# Mutating a minibinder against HypC

The binder covers a largely hydrophobic surface of HypC, a hydrogenase isoenzymes formation protein from Planctomycetota. Strands bearing isoleucines and histidines form part of this surface, and neighboring loops add valine, phenylalanine and an acidic aspartate. The 82-residue minibinder meets it mainly with its second and third helices.

Target sequence, possibly one domain of the protein: MCLGVPGQVVEWLDRDPVFGRASIEFEGVRRVCHMACVPHAEVGEYVVVHAGIAISLIDSAEAQRLLDELRTLGLDDELPSTGDENRLDTASGELSP

Starting binder: SPPPAAELQRMIERMMRRIRRIMREIKTLSPAERETLRKLLNRLAMMRARLRAQGKSEAVRRGDHELLGLIGQIVDDIVAAN

Here is the predicted structure of the unmutated complex.
């Protein structure tokens, strides 16, 4: 059971402690996610995202391990994608303020 | 428009009770799922505290309402997987 997809924090859009949002990159595809569960995440750090919420910080080795696990289990369609041209994107960009 | 603060507070408290019940009653939860639920409880407590302090703000109420919906989706997914 996969609790989320690993991504890297690219840019904080709003650092509000309750409503904070950041742009997260998933294998080259960017989506805006709620950051309330990881208010201290810094740009460049990795997070696990589920349903548009970044749930936990992870290091780069754990991020890669989770990505490898998703691909091994045939769940890489959970990764965000932009279609056939560029990147994988499945879920984490549905936030609309 | 977002619900009134009192209604949102009750919704938050109901979700917290739901999460506590899930953690108590579903024996098949993985350690990762338990940790996620624990983090969501902590987040809900922070949301409730913010709402009590700033509940007149429409922005606070709207943000709480939206985030509560997303938290519900995660909880639903965890229950469905068990």

All structures and effects on binding here are computed, not measured. Each trial mutates the working design, the best binder so far, and is compared with it.

## Trial 1: alanine 32 to tyrosine

Binder Ala32, in helix 2, rests against the target's Leu3. Tyrosine ranks better and enters the working design. It also touches Leu3, and its larger ring may cover more hydrophobic surface.

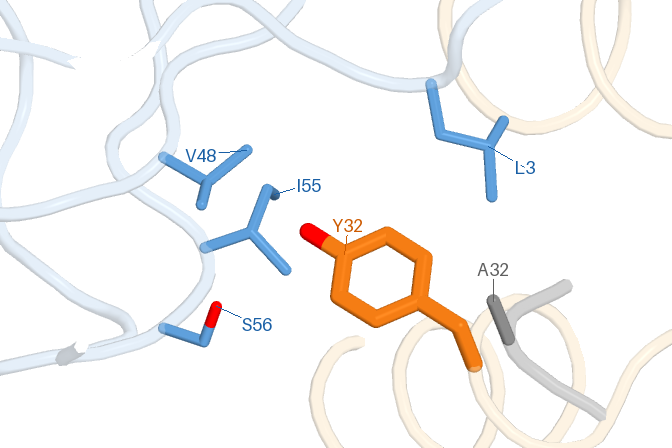
Alanine 32 (gray) to tyrosine (orange), with target Leu3, Val48, Ile55 and Ser56 in blue. In every panel, a dashed line is a polar contact in that particular model; the text follows the consensus of the predictions, so the two can differ.

## Trial 2: threonine 36 to glutamine

One turn along, binder Thr36 leans on target Ile55. The mutation ranks far worse, and the model finds no reliable pose. A long polar side chain may fit poorly where compact threonine meets isoleucine.

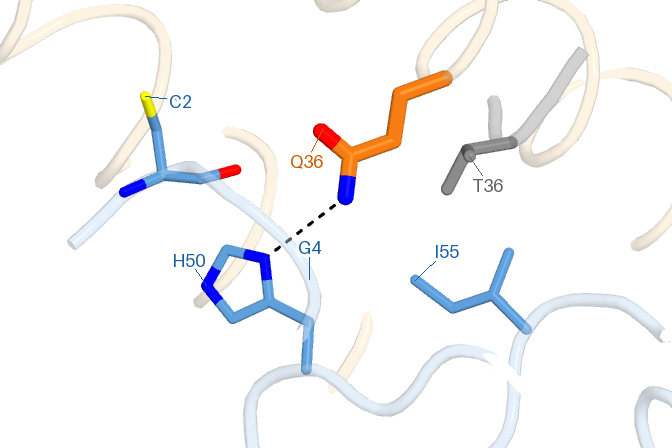
Threonine 36 to glutamine, with target His50 and Ile55.

## Trial 3: alanine 59 to valine, leucine 70 to glutamine

Binder Ala59, in a loop, has no stable target contact, while Leu70 in helix 3 touches target His34 and Ile53. The pair is predicted to improve binding, and both are kept.

Val59 still makes no lasting contact. Gln70 retains Ile53 and hydrogen-bonds to His34. Binder Met46 and Met47 also reach target Val18, and Met47 meets Phe19. The new bond may help, but neither mutation is tested alone.

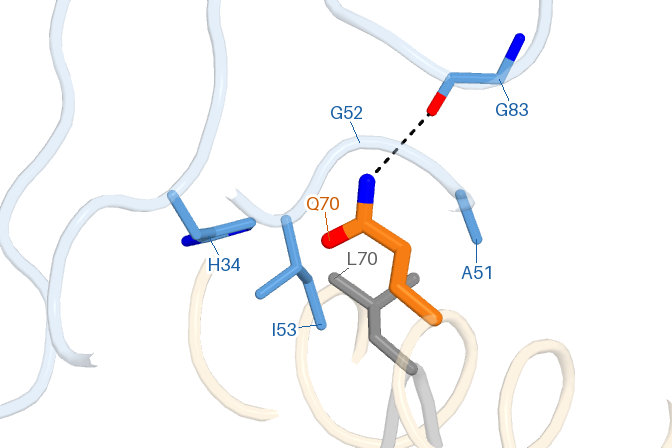
Leucine 70 to glutamine, with target His34, Ala51 and Ile53.

## Trial 4: arginine 50 to methionine

Binder Arg50, in helix 2, forms a salt bridge with target Asp16 and lies against Val18 and Phe19. Methionine ranks worse, so arginine stays. Only the Phe19 contact survives, though the lost contacts may not be the whole explanation.

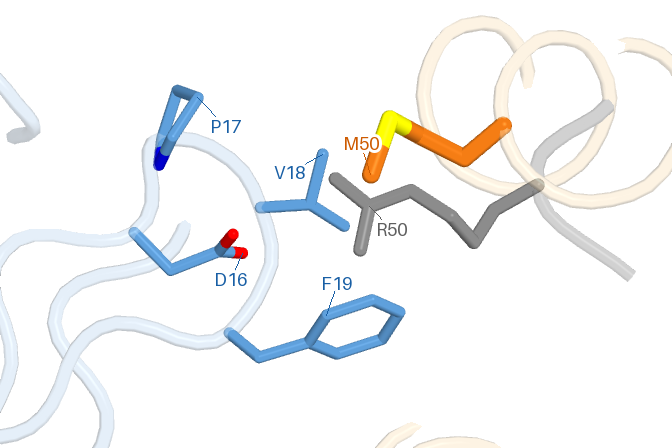
Arginine 50 to methionine, with target Asp16, Val18 and Phe19.

## Trial 5: glutamate 33 to isoleucine, glutamine 70 to valine

Binder Glu33, in helix 2, now has no regular partner, while Gln70 bonds to target His34 and touches Ile53. By the model, this variant is far less likely to bind, and its placement is uncertain. Valine's side chain cannot hydrogen-bond, but either mutation could be responsible.

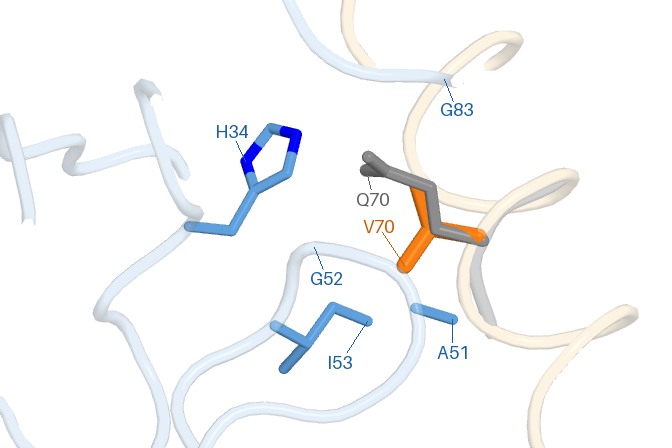
Glutamine 70 to valine, laid onto the earlier pose, with target His34 and Ile53.

## Trial 6: tyrosine 32 to methionine, arginine 50 to isoleucine

In the working design, binder Tyr32 only grazes target Val48, Ile55 and Ser56, and Arg50 pairs with Asp16. Replacing both ranks far worse, with no dependable pose. A ring and a charge vanish together, so their effects cannot be separated.

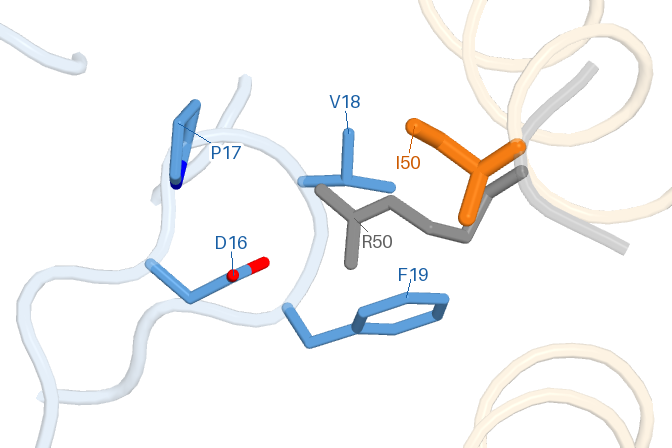
Arginine 50 to isoleucine, with target Asp16, Val18 and Phe19.

## Trial 7: lysine 39 to glutamate, alanine 81 to glycine

Binder Lys39, in helix 2, touches target Cys37 and hydrogen-bonds to the backbone of Ile55. Ala81, in helix 3, contacts target Met1. These mutations are predicted to impair binding severely, and no convincing complex emerges. Glutamate cannot donate lysine's hydrogen bond, and glycine tends to loosen helices, so both may contribute.

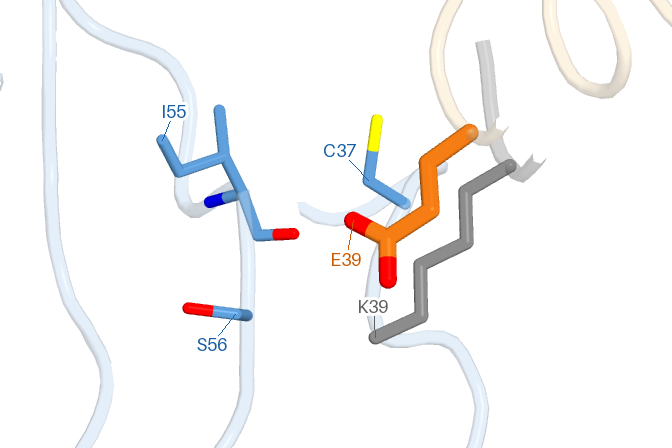
Lysine 39 to glutamate, with target Cys37, Ile55 and Ser56.

## Trial 8: threonine 36 to methionine, arginine 61 to methionine

Binder Thr36 sits on target Ile55, and the binder's loop residue Arg61 forms a salt bridge with Asp14. The variant ranks far worse and cannot be placed reliably. A second longer side chain at 36 suggests limited room, though losing arginine could also matter.

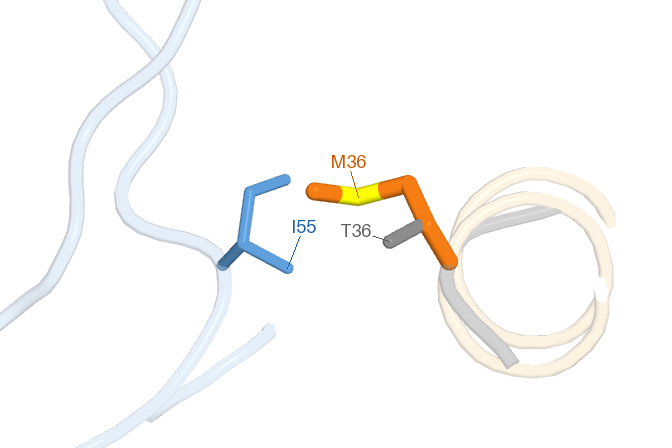
Threonine 36 to methionine, laid onto the earlier pose, with target Ile55.

## Trial 9: arginine 61 to threonine, glutamine 70 to phenylalanine

Binder Arg61 pairs with target Asp14, and Gln70 with His34. The model judges this variant far less likely to bind. Thr61 holds no target contact, and Phe70 touches His34 and Ile53 without a hydrogen bond. Binder Met47 also leaves target Val18 and Phe19. Lost polar contacts or the ring's bulk could explain the drop.

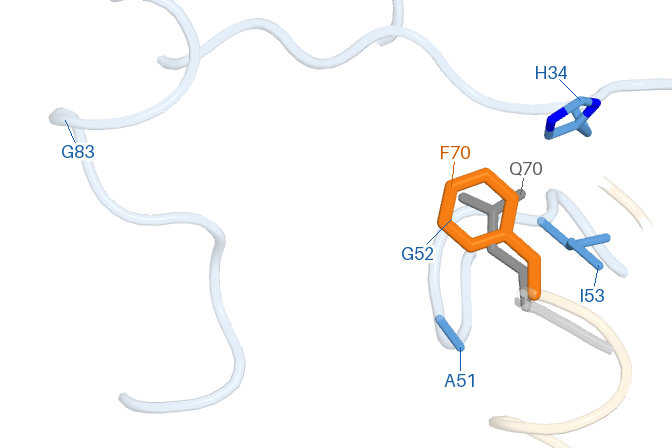
Glutamine 70 to phenylalanine, with target His34 and Ile53.

## Trial 10: arginine 50 to glutamate

This mutation reverses the charge of binder Arg50, which contacts target Asp16, Val18 and Phe19. It ranks about the same and is not adopted. The pose shifts, and Glu50 touches only Phe19. The salt bridge therefore looks dispensable, and the contacts do not explain why methionine fares worse.

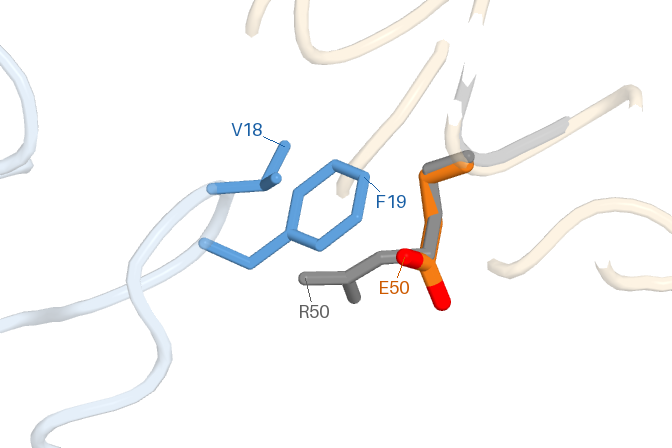
Arginine 50 to glutamate, the old binder laid onto the new pose, with target Val18 and Phe19.

## Trial 11: glutamate 33 to isoleucine, alanine 81 to valine

Binder Glu33 lacks a consistent partner, and Ala81 touches target Met1. Together the mutations rank worse. Ile33 gains target Leu3, but Val81 loses Met1 and binder Met47 loses Phe19, perhaps outweighing the gain.

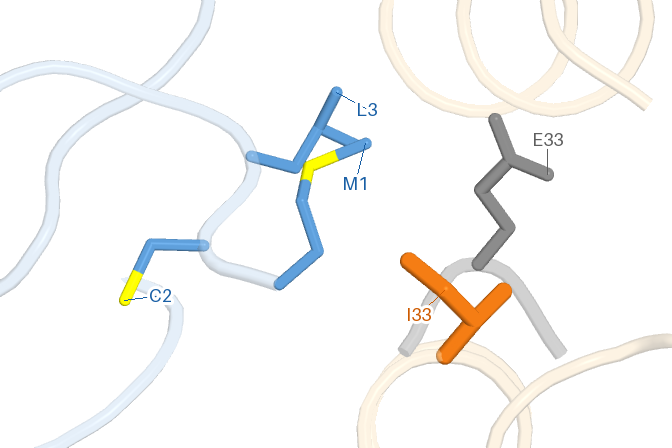
Glutamate 33 to isoleucine, with target Met1, Cys2 and Leu3.

## Trial 12: tyrosine 32 to valine, glutamate 33 to glutamine

Binder Tyr32 brushes target Val48, Ile55 and Ser56, while Glu33 has no lasting contact. The pair is predicted to impair binding. Val32 just reaches target Leu3, and Gln33 finds no partner. The smaller valine may cover too little surface in this design.

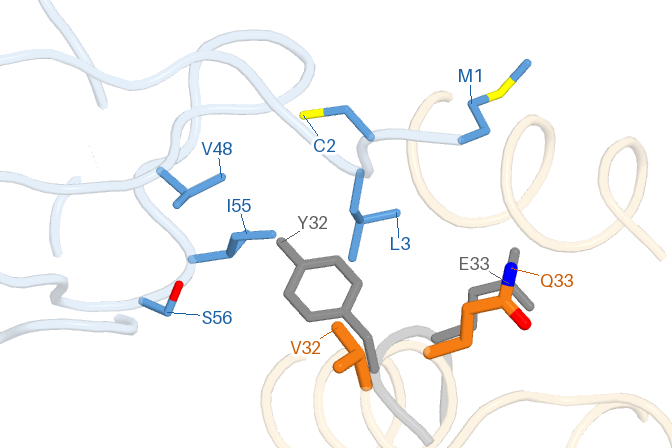
Tyrosine 32 to valine and glutamate 33 to glutamine, with target Leu3, Val48, Ile55 and Ser56.

## Trial 13: leucine 67 to alanine

From helix 3, binder Leu67 nestles against target Phe19, His34 and Ile53. Alanine ranks worse. It keeps none of these contacts, and binder Met47 slips off Phe19, suggesting that this spot needs hydrophobic bulk.

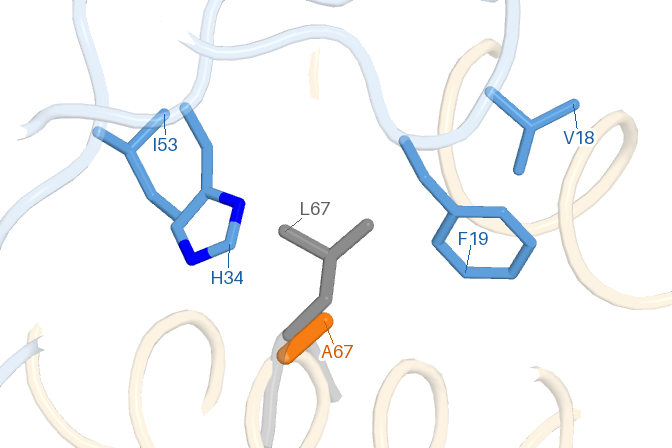
Leucine 67 to alanine, with target Phe19, His34 and Ile53.

## Trial 14: lysine 39 to glutamine

Binder Lys39 lies along target Cys37 and bonds to the Ile55 backbone. With glutamine, the design is far less likely to bind, by the model. Gln39 only skims those residues, and binder Met47 loses Phe19. Lysine's reach and charged amine probably both help secure the backbone bond.

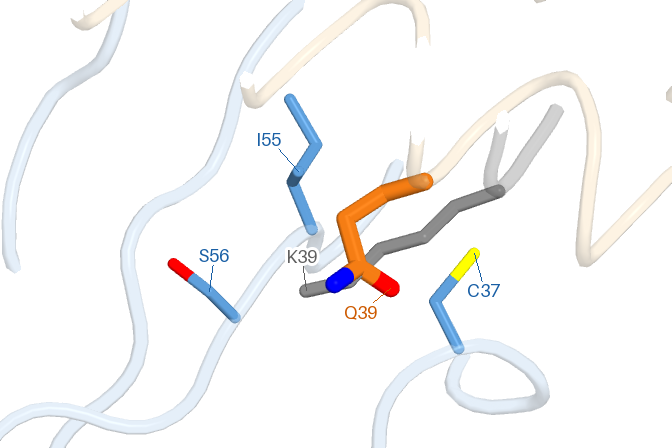
Lysine 39 to glutamine, with target Cys37 and Ile55.

## Trial 15: arginine 43 to phenylalanine

Binder Arg43, in helix 2, touches target Ala36 and Cys37 and hydrogen-bonds to the Ala36 backbone. Phenylalanine ranks far better and joins the working design.

The ring keeps contact with Ala36 and Cys37 and adds target Val18 and Ile53. These largely nonpolar neighbors probably suit an aromatic ring better than a charged group. The gain comes despite losing arginine's hydrogen bond, binder Gln70's bond to His34 and binder Met47's contact with Phe19.

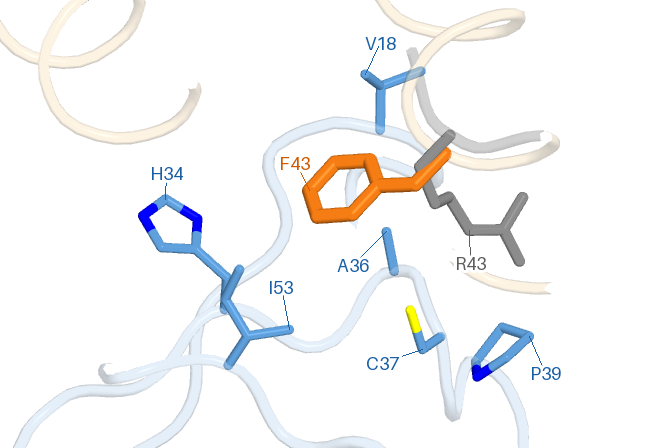
Arginine 43 to phenylalanine, with target Val18, Ala36, Cys37 and Ile53.

## Trial 16: alanine 49 to glutamate, lysine 56 to aspartate

Neither binder Ala49, in helix 2, nor Lys56, in a loop, consistently touches the target. The ranking is essentially unchanged, so the working design stands. Both new acids also stay clear, which may explain the tolerance, although other binder contacts with target Val18 and Phe19 reshuffle.

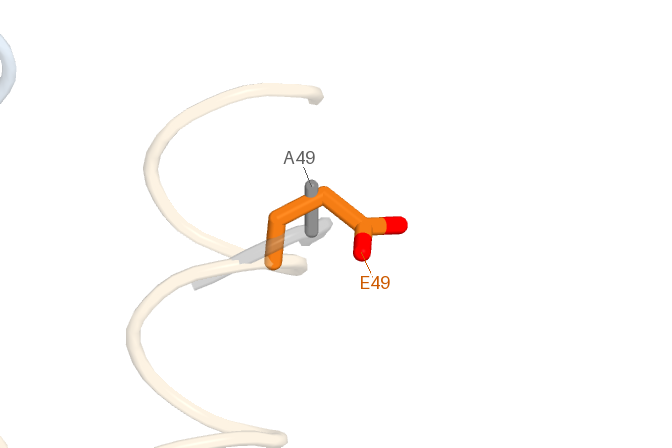
Alanine 49 to glutamate, with no target residue close enough to draw.

## Trial 17: tyrosine 32 to valine, glutamate 33 to glutamine

With Phe43 in the binder, Tyr32 touches target Leu3 and hydrogen-bonds to Ser56, while Glu33 remains unpartnered. This time the pair ranks about the same and is not kept. Val32 contacts Leu3, and Gln33 reaches target Met1. Perhaps Phe43 makes the interface less dependent on tyrosine.

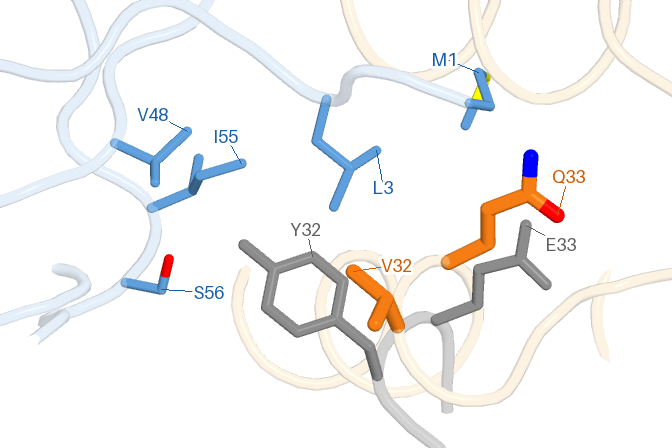
Tyrosine 32 to valine and glutamate 33 to glutamine, with target Met1, Leu3 and Ser56.

## Trial 18: leucine 67 to isoleucine, aspartate 77 to asparagine

Binder Leu67 contacts target Phe19, His34 and Ile53, and Asp77 in helix 3 hydrogen-bonds to His50. Predicted binding hardly changes, and neither mutation is retained. Ile67 keeps Phe19 and His34, Asn77 preserves the His50 bond, and binder Gln70 bonds to His34 again. Similar chemistry seems to suffice.

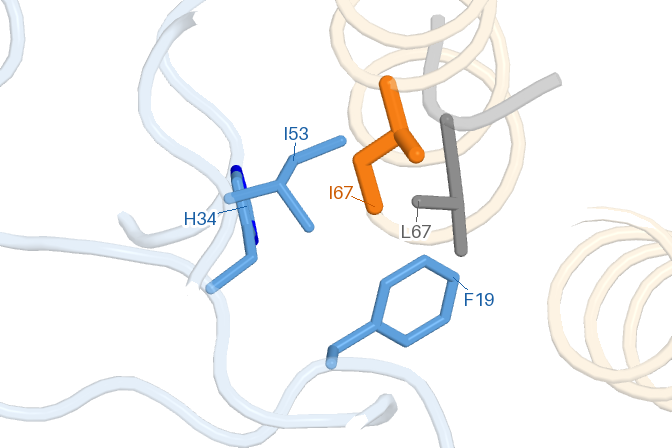
Leucine 67 to isoleucine, with target Phe19, His34 and Ile53.

## Trial 19: tyrosine 32 to histidine

Binder Tyr32 touches target Leu3 and bonds to Ser56. Histidine ranks roughly level, so tyrosine remains. His32 has no stable target contact, suggesting that this position now contributes little.

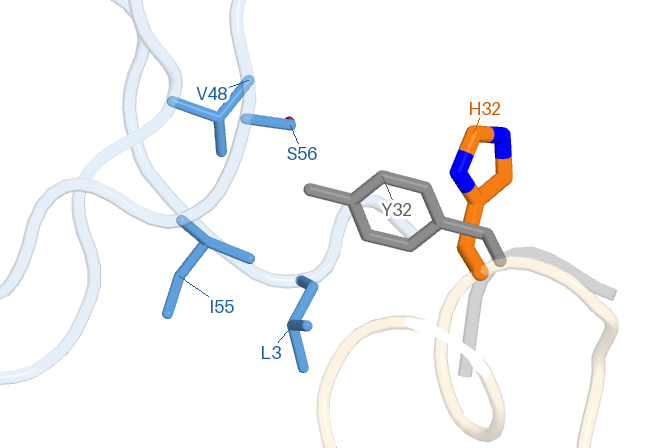
Tyrosine 32 to histidine, with target Leu3 and Ser56.

## The final design

The best design carries alanine 32 to tyrosine, arginine 43 to phenylalanine, alanine 59 to valine and leucine 70 to glutamine. It ranks far better than the start, with a confidently predicted interface.

Final binder: SPPPAAELQRMIERMMRRIRRIMREIKTLSPYERETLRKLLNFLAMMRARLRAQGKSEVVRRGDHELLGQIGQIVDDIVAAN

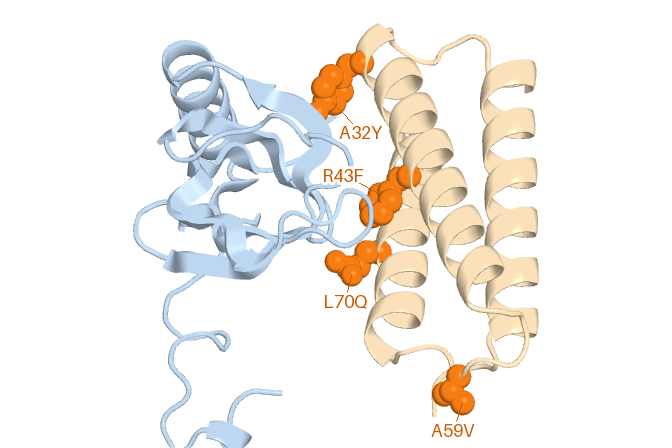
The final complex, with the target pale blue, the binder pale orange and mutated side chains as orange spheres.

## What HypC wants from a binder

The predictions favor hydrophobic coverage of target Val18, Phe19, Ala36, Cys37 and Ile53. Binder Phe43 gives the clearest gain, with leucine or isoleucine at 67, Met46, Met47 and Ile74 contacting the surrounding surface. Against target Ile55, the model prefers compact Thr36 and the backbone hydrogen bond from Lys39.

Around target His50 and Ala51, the favored design uses polar binder residues: Asp77, or asparagine, bonds to His50, and Gln70 ends up bonded to the Ala51 backbone. Binder Tyr32 helps early but is replaceable once Phe43 is present, and Arg50's salt bridge appears optional, although methionine there ranks worse.

The predictions argue against lengthening binder residue 36, replacing Lys39 or shrinking Leu67. Valine or phenylalanine at 70 and the loss of Arg61 also warrant caution, though each is tested only alongside another mutation.